# Minibinder variants against a Sphingomonas phasin domain-containing protein

Target, a phasin domain-containing protein from Sphingomonas: MTDDRNDMGRAAADAAQNATDRMRASGQHMLESGSTISTKILDQVESNTQEAFAAMRAAAQAKDLSQVMQIQSDYLRTQGQRSMEQAREIGQLIMQFGRASVSPGGGSDAA

Starting minibinder: MSKKKKKQVKKFKKQYKKVSAINKKPEKILLSLVKKYIKNKELVKFAERAIKFKFKIKRFQMKVSFKLVESRAQ

Predicted structure:
């Protein structure tokens, strides 16, 4: 297909420039916010995993059923609290940085 | 298994159900927030997998602890 219109070629170049500028700004912010969110999630996963294994190890080393039940009761209580705290932490980061990354580049319009 | 130990195992199961119910809300809220507000699809995929894994760890810990309870109740 031939380029019948120079206006179409110029409009395409302008759109490409605008998309590049948006993509550059979006990419820089995404790297910063994505790294922060990703690191926080990984910290929480690691922390929860360490706590789960510590609780399992303590229960395996417990002297009797009462100690196993106490260890498990403490773990369950703290994990309920941690789940809400950790959800709140991630939610705050998503709201803070997710909003900034909702300034989409040209390719974010669909699917 | 003694009546005392049977009562303790029943109490343990009750706690598990309580924690599982409490954890459903944070998991659903986080997954919804990630899908709704994060536009970066790769970050969404990562976050969903990590969030789901986080709650799987809690379920795994419960399974192991339940087996330890049963073993000690013998």
């Amino acid at each position: 297909m031939t380029d019948d219109r120079n206006d179409m070629g110029r409009a395409a170049a302008d759109a490409a420039q605008n998309a590049t500028d948006r993509m550059r700004a979006s990419g820089q912010h995404m790297l910063e916010s994505g790294s922060t969110i990703s690191t926080k999630i990984l910290d929480q996963v690691e922390s929860n995993t360490q706590e789960a294994f510590a609780a399992m190890r303590a229960a395996a080393q417990a002297k009797d059923l009462s100690q196993v039940m106490q260890i498990q009761s403490d773990y369950l209580r703290t994990q309920g609290q941690r789940s809400m705290e950790q959800a709140r932490e991630i939610g705050q980061l998503i709201m803070q940085f997710g909003r900034a990354s909702v300034s989409p580049g040209g390719g974010s319009d669909a699917a | 298994m003694s009546k005392k130990k049977k009562k303790q195992v029943k109490k343990f199961k009750k706690q598990y159900k309580k924690v599982s119910a409490i954890n459903k809300k944070p998991e659903k809220i986080l997954l919804s927030l990630v899908k709704k507000y994060i536009k970066n699809k790769e970050l969404v995929k990562f976050a969903e997998r990590a969030i789901k894994f986080k709650f799987k760890i809690k379920r795994f810990q419960m399974k192991v602890s339940f087996k330890l309870v049963e073993s000690r109740a013998q």

All structures and binding outcomes here were computed, and none was measured.

## The two ends of the interface

The first variant combined I22->V, V34->D and L43->P, and was predicted to bind far worse than the starting design. Binder I22 had made no steady contact, V34 had grazed target I94, and L43 had rested on target G34. No reliable pose emerged. A charge beside a nonpolar patch and a proline in helix 2 were both plausible causes.

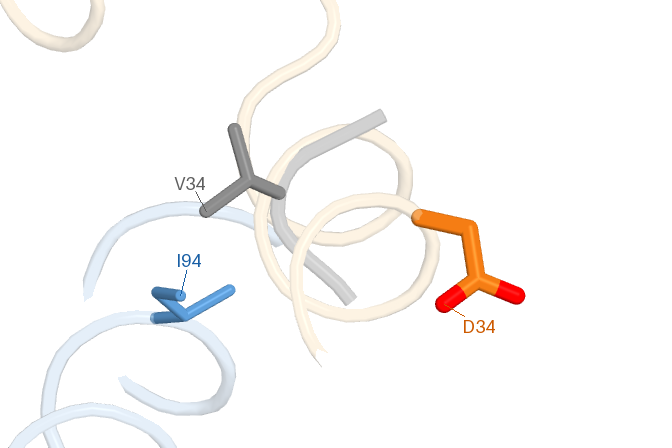
V34->D near target I94, overlaid on the earlier pose, with the old side chain gray, the new one orange and target residues blue. These views use one predicted model apiece and draw its polar contacts as dashes; some don't hold up in repeat predictions, and the text doesn't count them.

L30->K with L68->F was predicted to be very damaging. Binder L30 had lain against target A87 and I90, and L68 against target A59 and A60. The variant could not be placed with confidence, perhaps because these nonpolar sites suited neither lysine's charge nor a bulky ring.

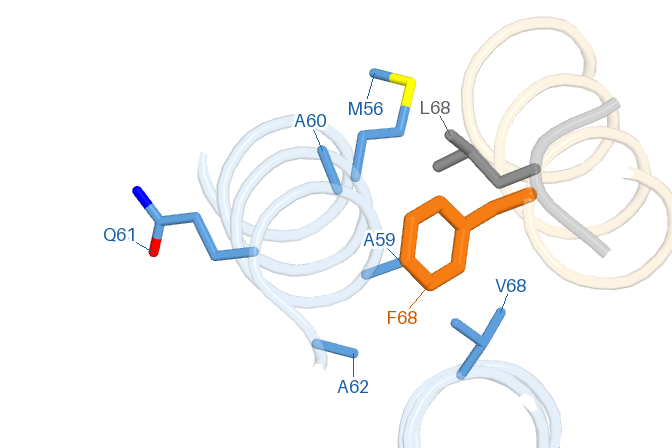
L68->F overlaid on the earlier pose, near target M56, A59 and A60.

With Y37->M, Q61->F and V69->Y, predicted binding was much weaker. Binder M37 kept target I94 but lost M95. F61 met target A55, M56 and Y75 but could not make glutamine's hydrogen bond to target Q72. Although binder Y69 gained a hydrogen bond to the target L65 backbone, neighboring binder residues S65, L68 and R72 lost packing, suggesting that the larger rings disturbed the fit.

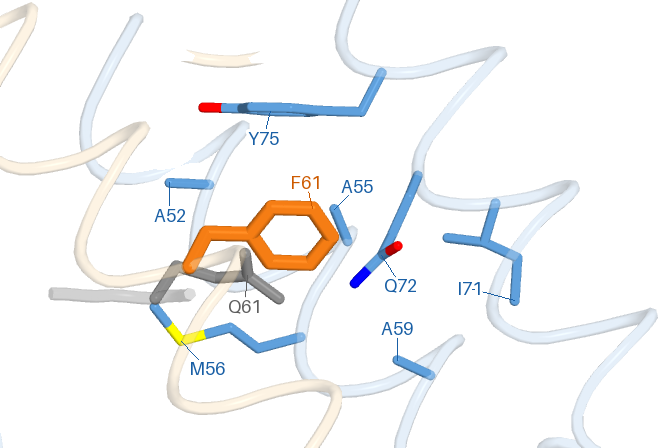
Q61->F among target A52, M56, Q72 and Y75, with the old binder overlaid on the new pose.

The pairing of K54->P and R72->G was computed to be highly unfavorable. Binder K54 had hydrogen-bonded to target Q44 and Q86, and R72 to the backbone of target A60 and A62. The variant had no dependable pose. Both edits removed hydrogen-bonding side chains, and both introduced residues that tend to destabilize helices.

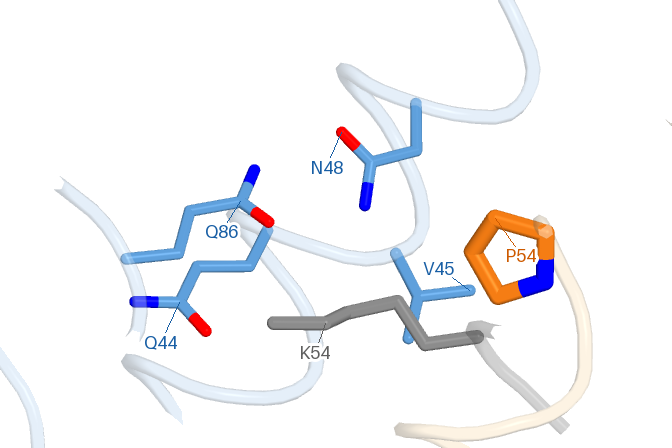
K54->P beside target Q44, V45, N48 and Q86.

Q61->K and R72->K together were predicted to diminish binding sharply. Binder K61 only brushed target A52, M56 and Y75, and lost the hydrogen bond to target Q72. Binder K72 still lay on target L65 but lacked arginine's backbone hydrogen bonds, so positive charge alone apparently did not reproduce that interaction.

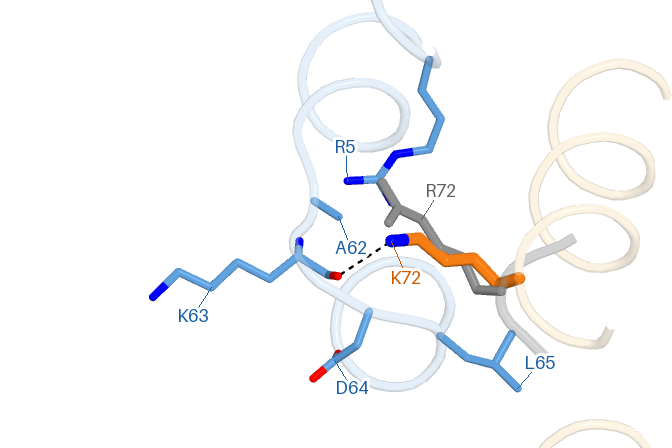
R72->K near target A62, D64 and L65, with the old binder overlaid on the new pose.

## The middle of helix 2 and its neighbors

V19->T with K58->L was predicted to be advantageous. Binder L58 kept the packing on target Q79 while giving up lysine's hydrogen bonds to the Q79 backbone and target S83. Binder T19 touched target L76 more lightly than valine had. These contacts did not explain the gain, though leucine may have been easier to bury than a charged side chain. This variant replaced the starting design as the incumbent.

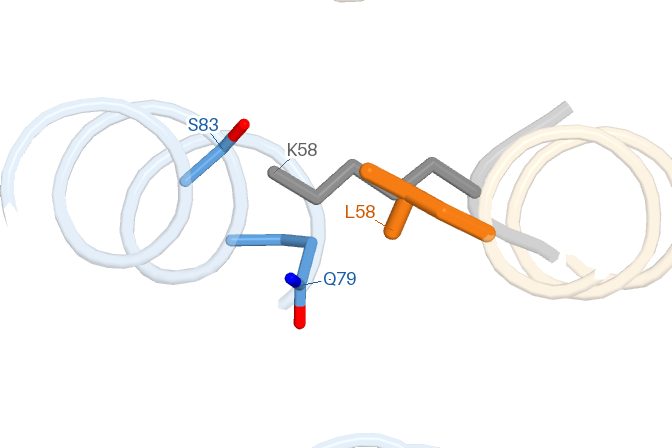
K58->L beside target Q79 and S83, with the old binder overlaid on the new pose.

F46->I and K54->L were predicted to be tolerated, with binding about level with the incumbent's. Binder I46 only skimmed target S38, where phenylalanine had covered target M30 and S38. Binder L54 stayed on target Q44 and V45 but lost I41 and the hydrogen bond to Q86. Neither original side chain seemed indispensable, but the edits were not kept.

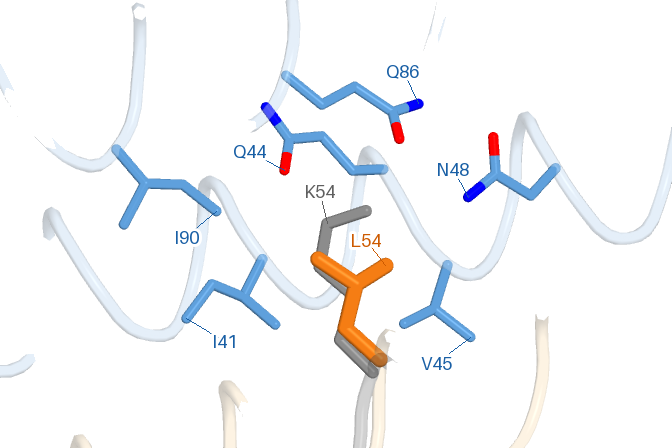
K54->L among target I41, Q44, V45 and Q86.

Predicted binding was weaker after I38->T and Q61->K. In the binder's loop, T38 nearly lost isoleucine's contact with target I94, and neighboring Y37 came off I94 too. Binder K61 retained the hydrogen bond to target T49 that glutamine made in the incumbent. Thinner cover over I94 may have been costly, as may the added charge.

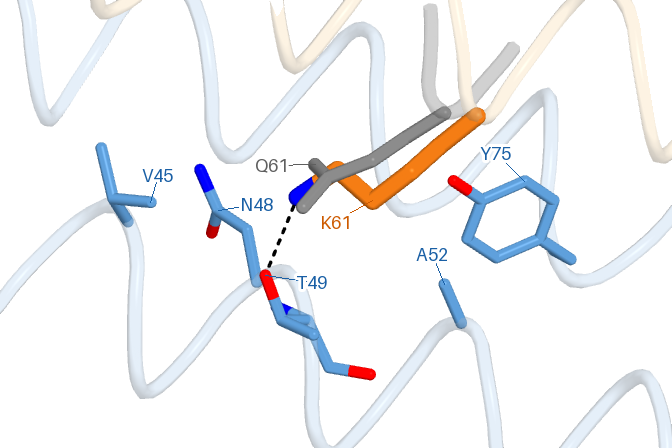
Q61->K near target T49, A52 and Y75.

The variant carrying K5->E and M62->I was predicted to bind better and became the incumbent. Binder E5 only grazed target L65 and M69, while I62 took over methionine's packing on target L76. Along helix 1, binder Q8 gained target S66, Q15 gained target R77, and T19 hydrogen-bonded to the target L76 backbone. The benefit may have come from better seating of that helix.

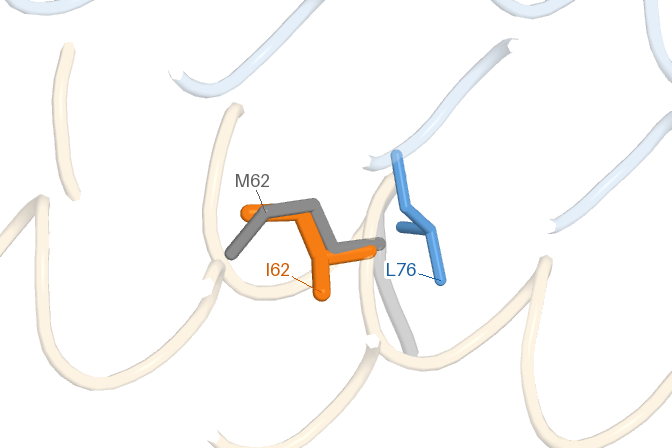
M62->I against target L76.

## Helix 1, the loop and the facing helix

F12->Y, N23->F and N40->S were computed to be unfavorable as a set. The pose shifted, and binder Y12 lay on target M69 and Q72, where phenylalanine had covered Q72, S73 and L76. Binder F23 traded a hydrogen bond to target S83 for broader packing, and S40 lost target M30. Binder Q8 and V9 also left target S66 and M69, which may have outweighed the new packing.

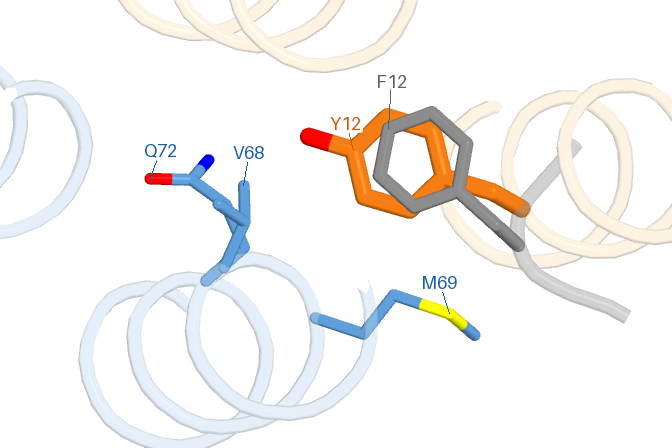
F12->Y near target V68, M69 and Q72, with the old binder overlaid on the new pose.

Much weaker binding was predicted for F12->W, I22->M and K54->I. Again the pose moved and binder Q8 and V9 lost their contacts. Binder W12 met only target M69, M22 left target G80, and I54 lost the hydrogen bond to target Q86. The recurring shift hinted that larger rings fitted poorly at binder position 12, although no variant tested that alone.

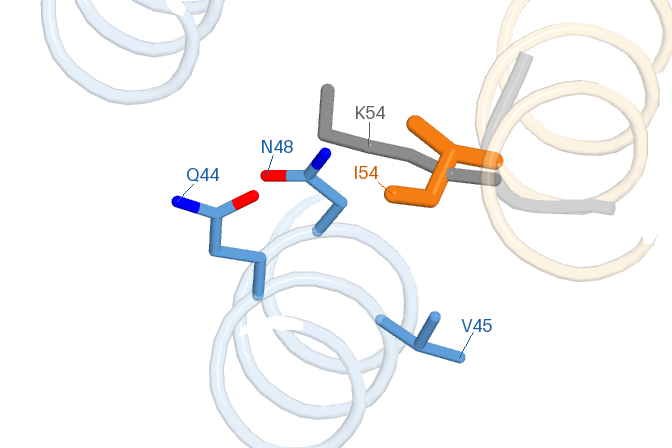
K54->I beside target Q44, V45 and N48, with the old binder overlaid on the new pose.

N40->I, L68->Q and R72->A were predicted to be severely damaging, and yielded no credible pose. Binder N40 had touched target M30, L68 had packed on target M56, and R72 had hydrogen-bonded to the backbone of target A59 and A62. Losing both nonpolar packing and backbone bonds may have released the end of helix 2.

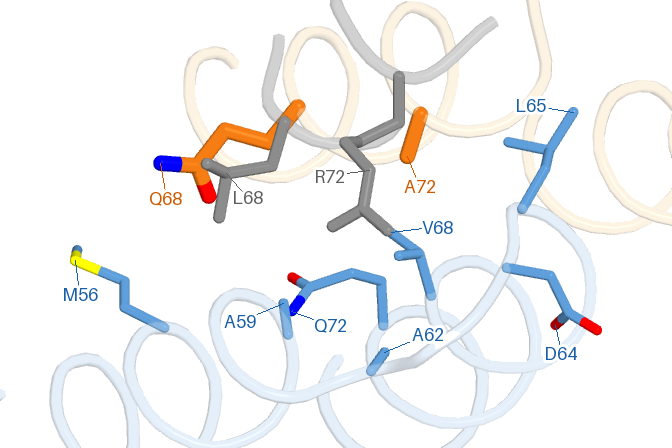
R72->A and L68->Q overlaid on the earlier pose, near target M56, A59, A62 and V68.

A variant with F12->Y, Q15->E and K54->L was predicted to bind worse. Binder Y12 kept target Q72 and L76 but lost S73, and E15 lost target R77 despite their opposite charges. Binder L54 retained only target V45. Because K54->L had appeared in a tolerated variant, the helix 1 edits were the likelier cause.

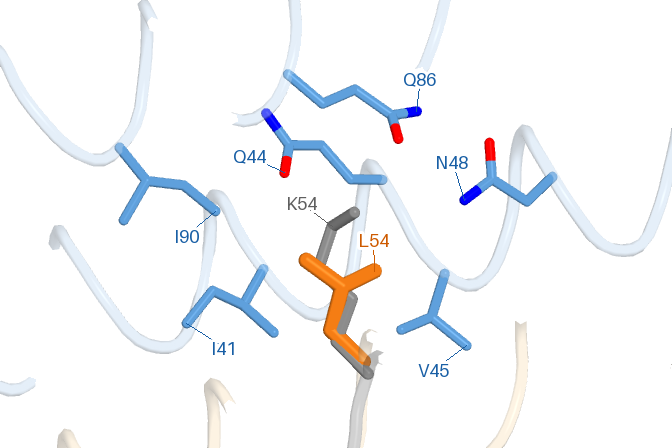
K54->L near target I41, Q44, V45 and Q86.

## Around target L76 and along the flanks

V64->I plus S65->D was predicted to diminish binding greatly. Binder I64 still packed on target M56, and D65 kept the hydrogen bond to target Q72 and the packing on Y75 and L76, although binder Y16 lost L76. So little change hardly explained the result; burying aspartate's charge beside nonpolar residues was one possibility.

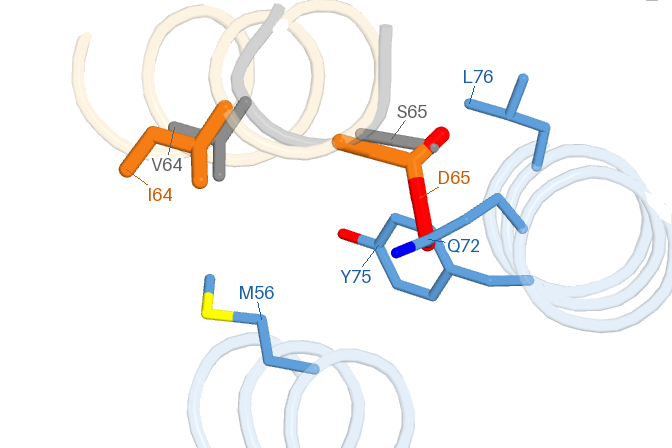
S65->D and V64->I among target M56, Q72, Y75 and L76.

For Q15->M with N40->W, the computed effect was strongly unfavorable. Binder Q15 had lain on target L76 and R77, and N40 on target M30. With no trustworthy pose the cause stayed unclear, though tryptophan may have been a poor substitute for a small polar loop residue.

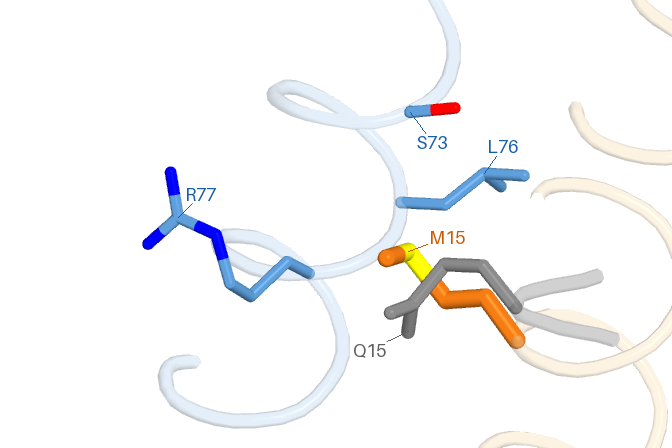
Q15->M overlaid on the earlier pose, near target S73, L76 and R77.

V9->L, P26->L and F46->E were predicted to boost binding, and all were carried into the incumbent. Binder L26 spread across target S83, M84 and A87, where proline had touched only A87. Binder L9 stayed on target M69, E46 made only glancing contact with target G34 and S38, and K54 gained a hydrogen bond to target Q44. Leucine's wider packing and greater helix propensity at position 26 offered a plausible, untested explanation.

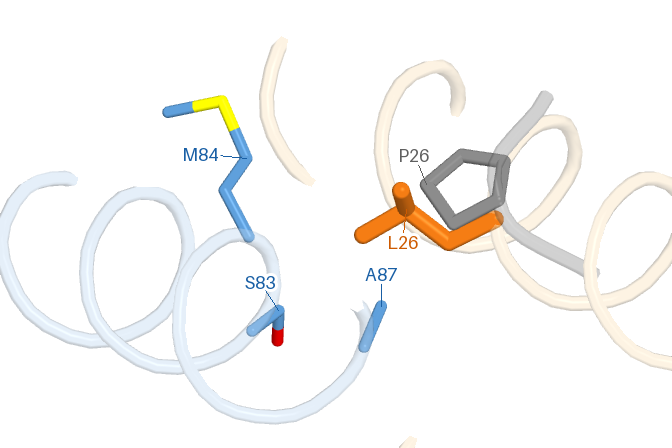
P26->L against target S83, M84 and A87.

I62->L with S65->Q left predicted binding essentially unchanged. Binder L62 moved from target L76 to Y75. Binder Q65 kept the hydrogen bond to target Q72 and added one to the target A52 backbone, while V64 lost target M56 and R72 lost target V68. Gains and losses may have cancelled, and the incumbent stayed.

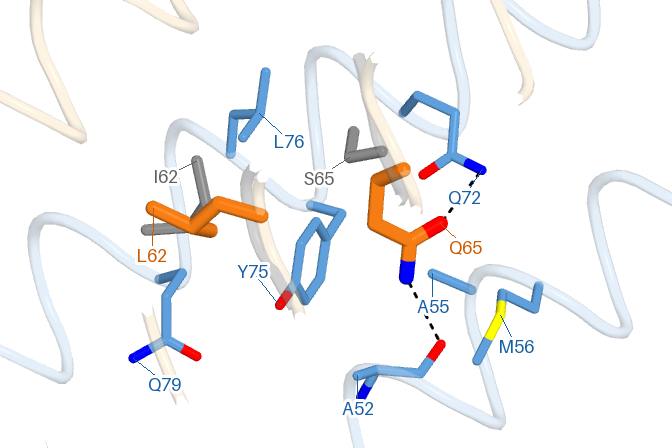
S65->Q and I62->L among target A52, Q72, Y75 and L76.

## The whole interface

The best design carried K5->E, V9->L, V19->T, P26->L, F46->E, K58->L and M62->I. It had a confidently modelled interface and was predicted to bind far better than the start.

Final minibinder: MSKKEKKQLKKFKKQYKKTSAINKKLEKILLSLVKKYIKNKELVKEAERAIKFKFKILRFQIKVSFKLVESRAQ

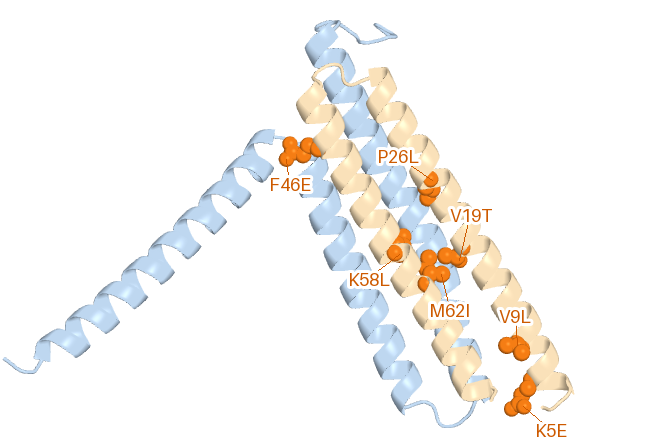
The final complex, with the target pale blue, the binder pale orange and side chains that differ from the start as orange spheres.

Since edits always came in groups, preferences at single positions remained inferences. The predictions favored nonpolar cover along the target's helices: binder L26 and L30 over target M84, A87 and I90; V34, Y37 and I38 around target I94; and L9 on target M69. At the center they favored binder F12 and an aliphatic residue at 62 near target L76, with L58 on target Q79 and V64 and L68 on target M56.

Among polar binder residues, the predictions favored Q15 by target R77, Q61 by target T49, and an uncharged hydrogen-bonding side chain at 65 for target Q72. Every variant that replaced binder R72 fared far worse, as did, to varying degrees, those that replaced N40. Binder position 46 accepted quite different side chains, and 54 accepted leucine in one setting.

The predictions argued against charges at binder positions 30, 34, 61 and 65, larger rings at 12, aromatic bulk at 61 and 68, and proline or glycine within helix 2.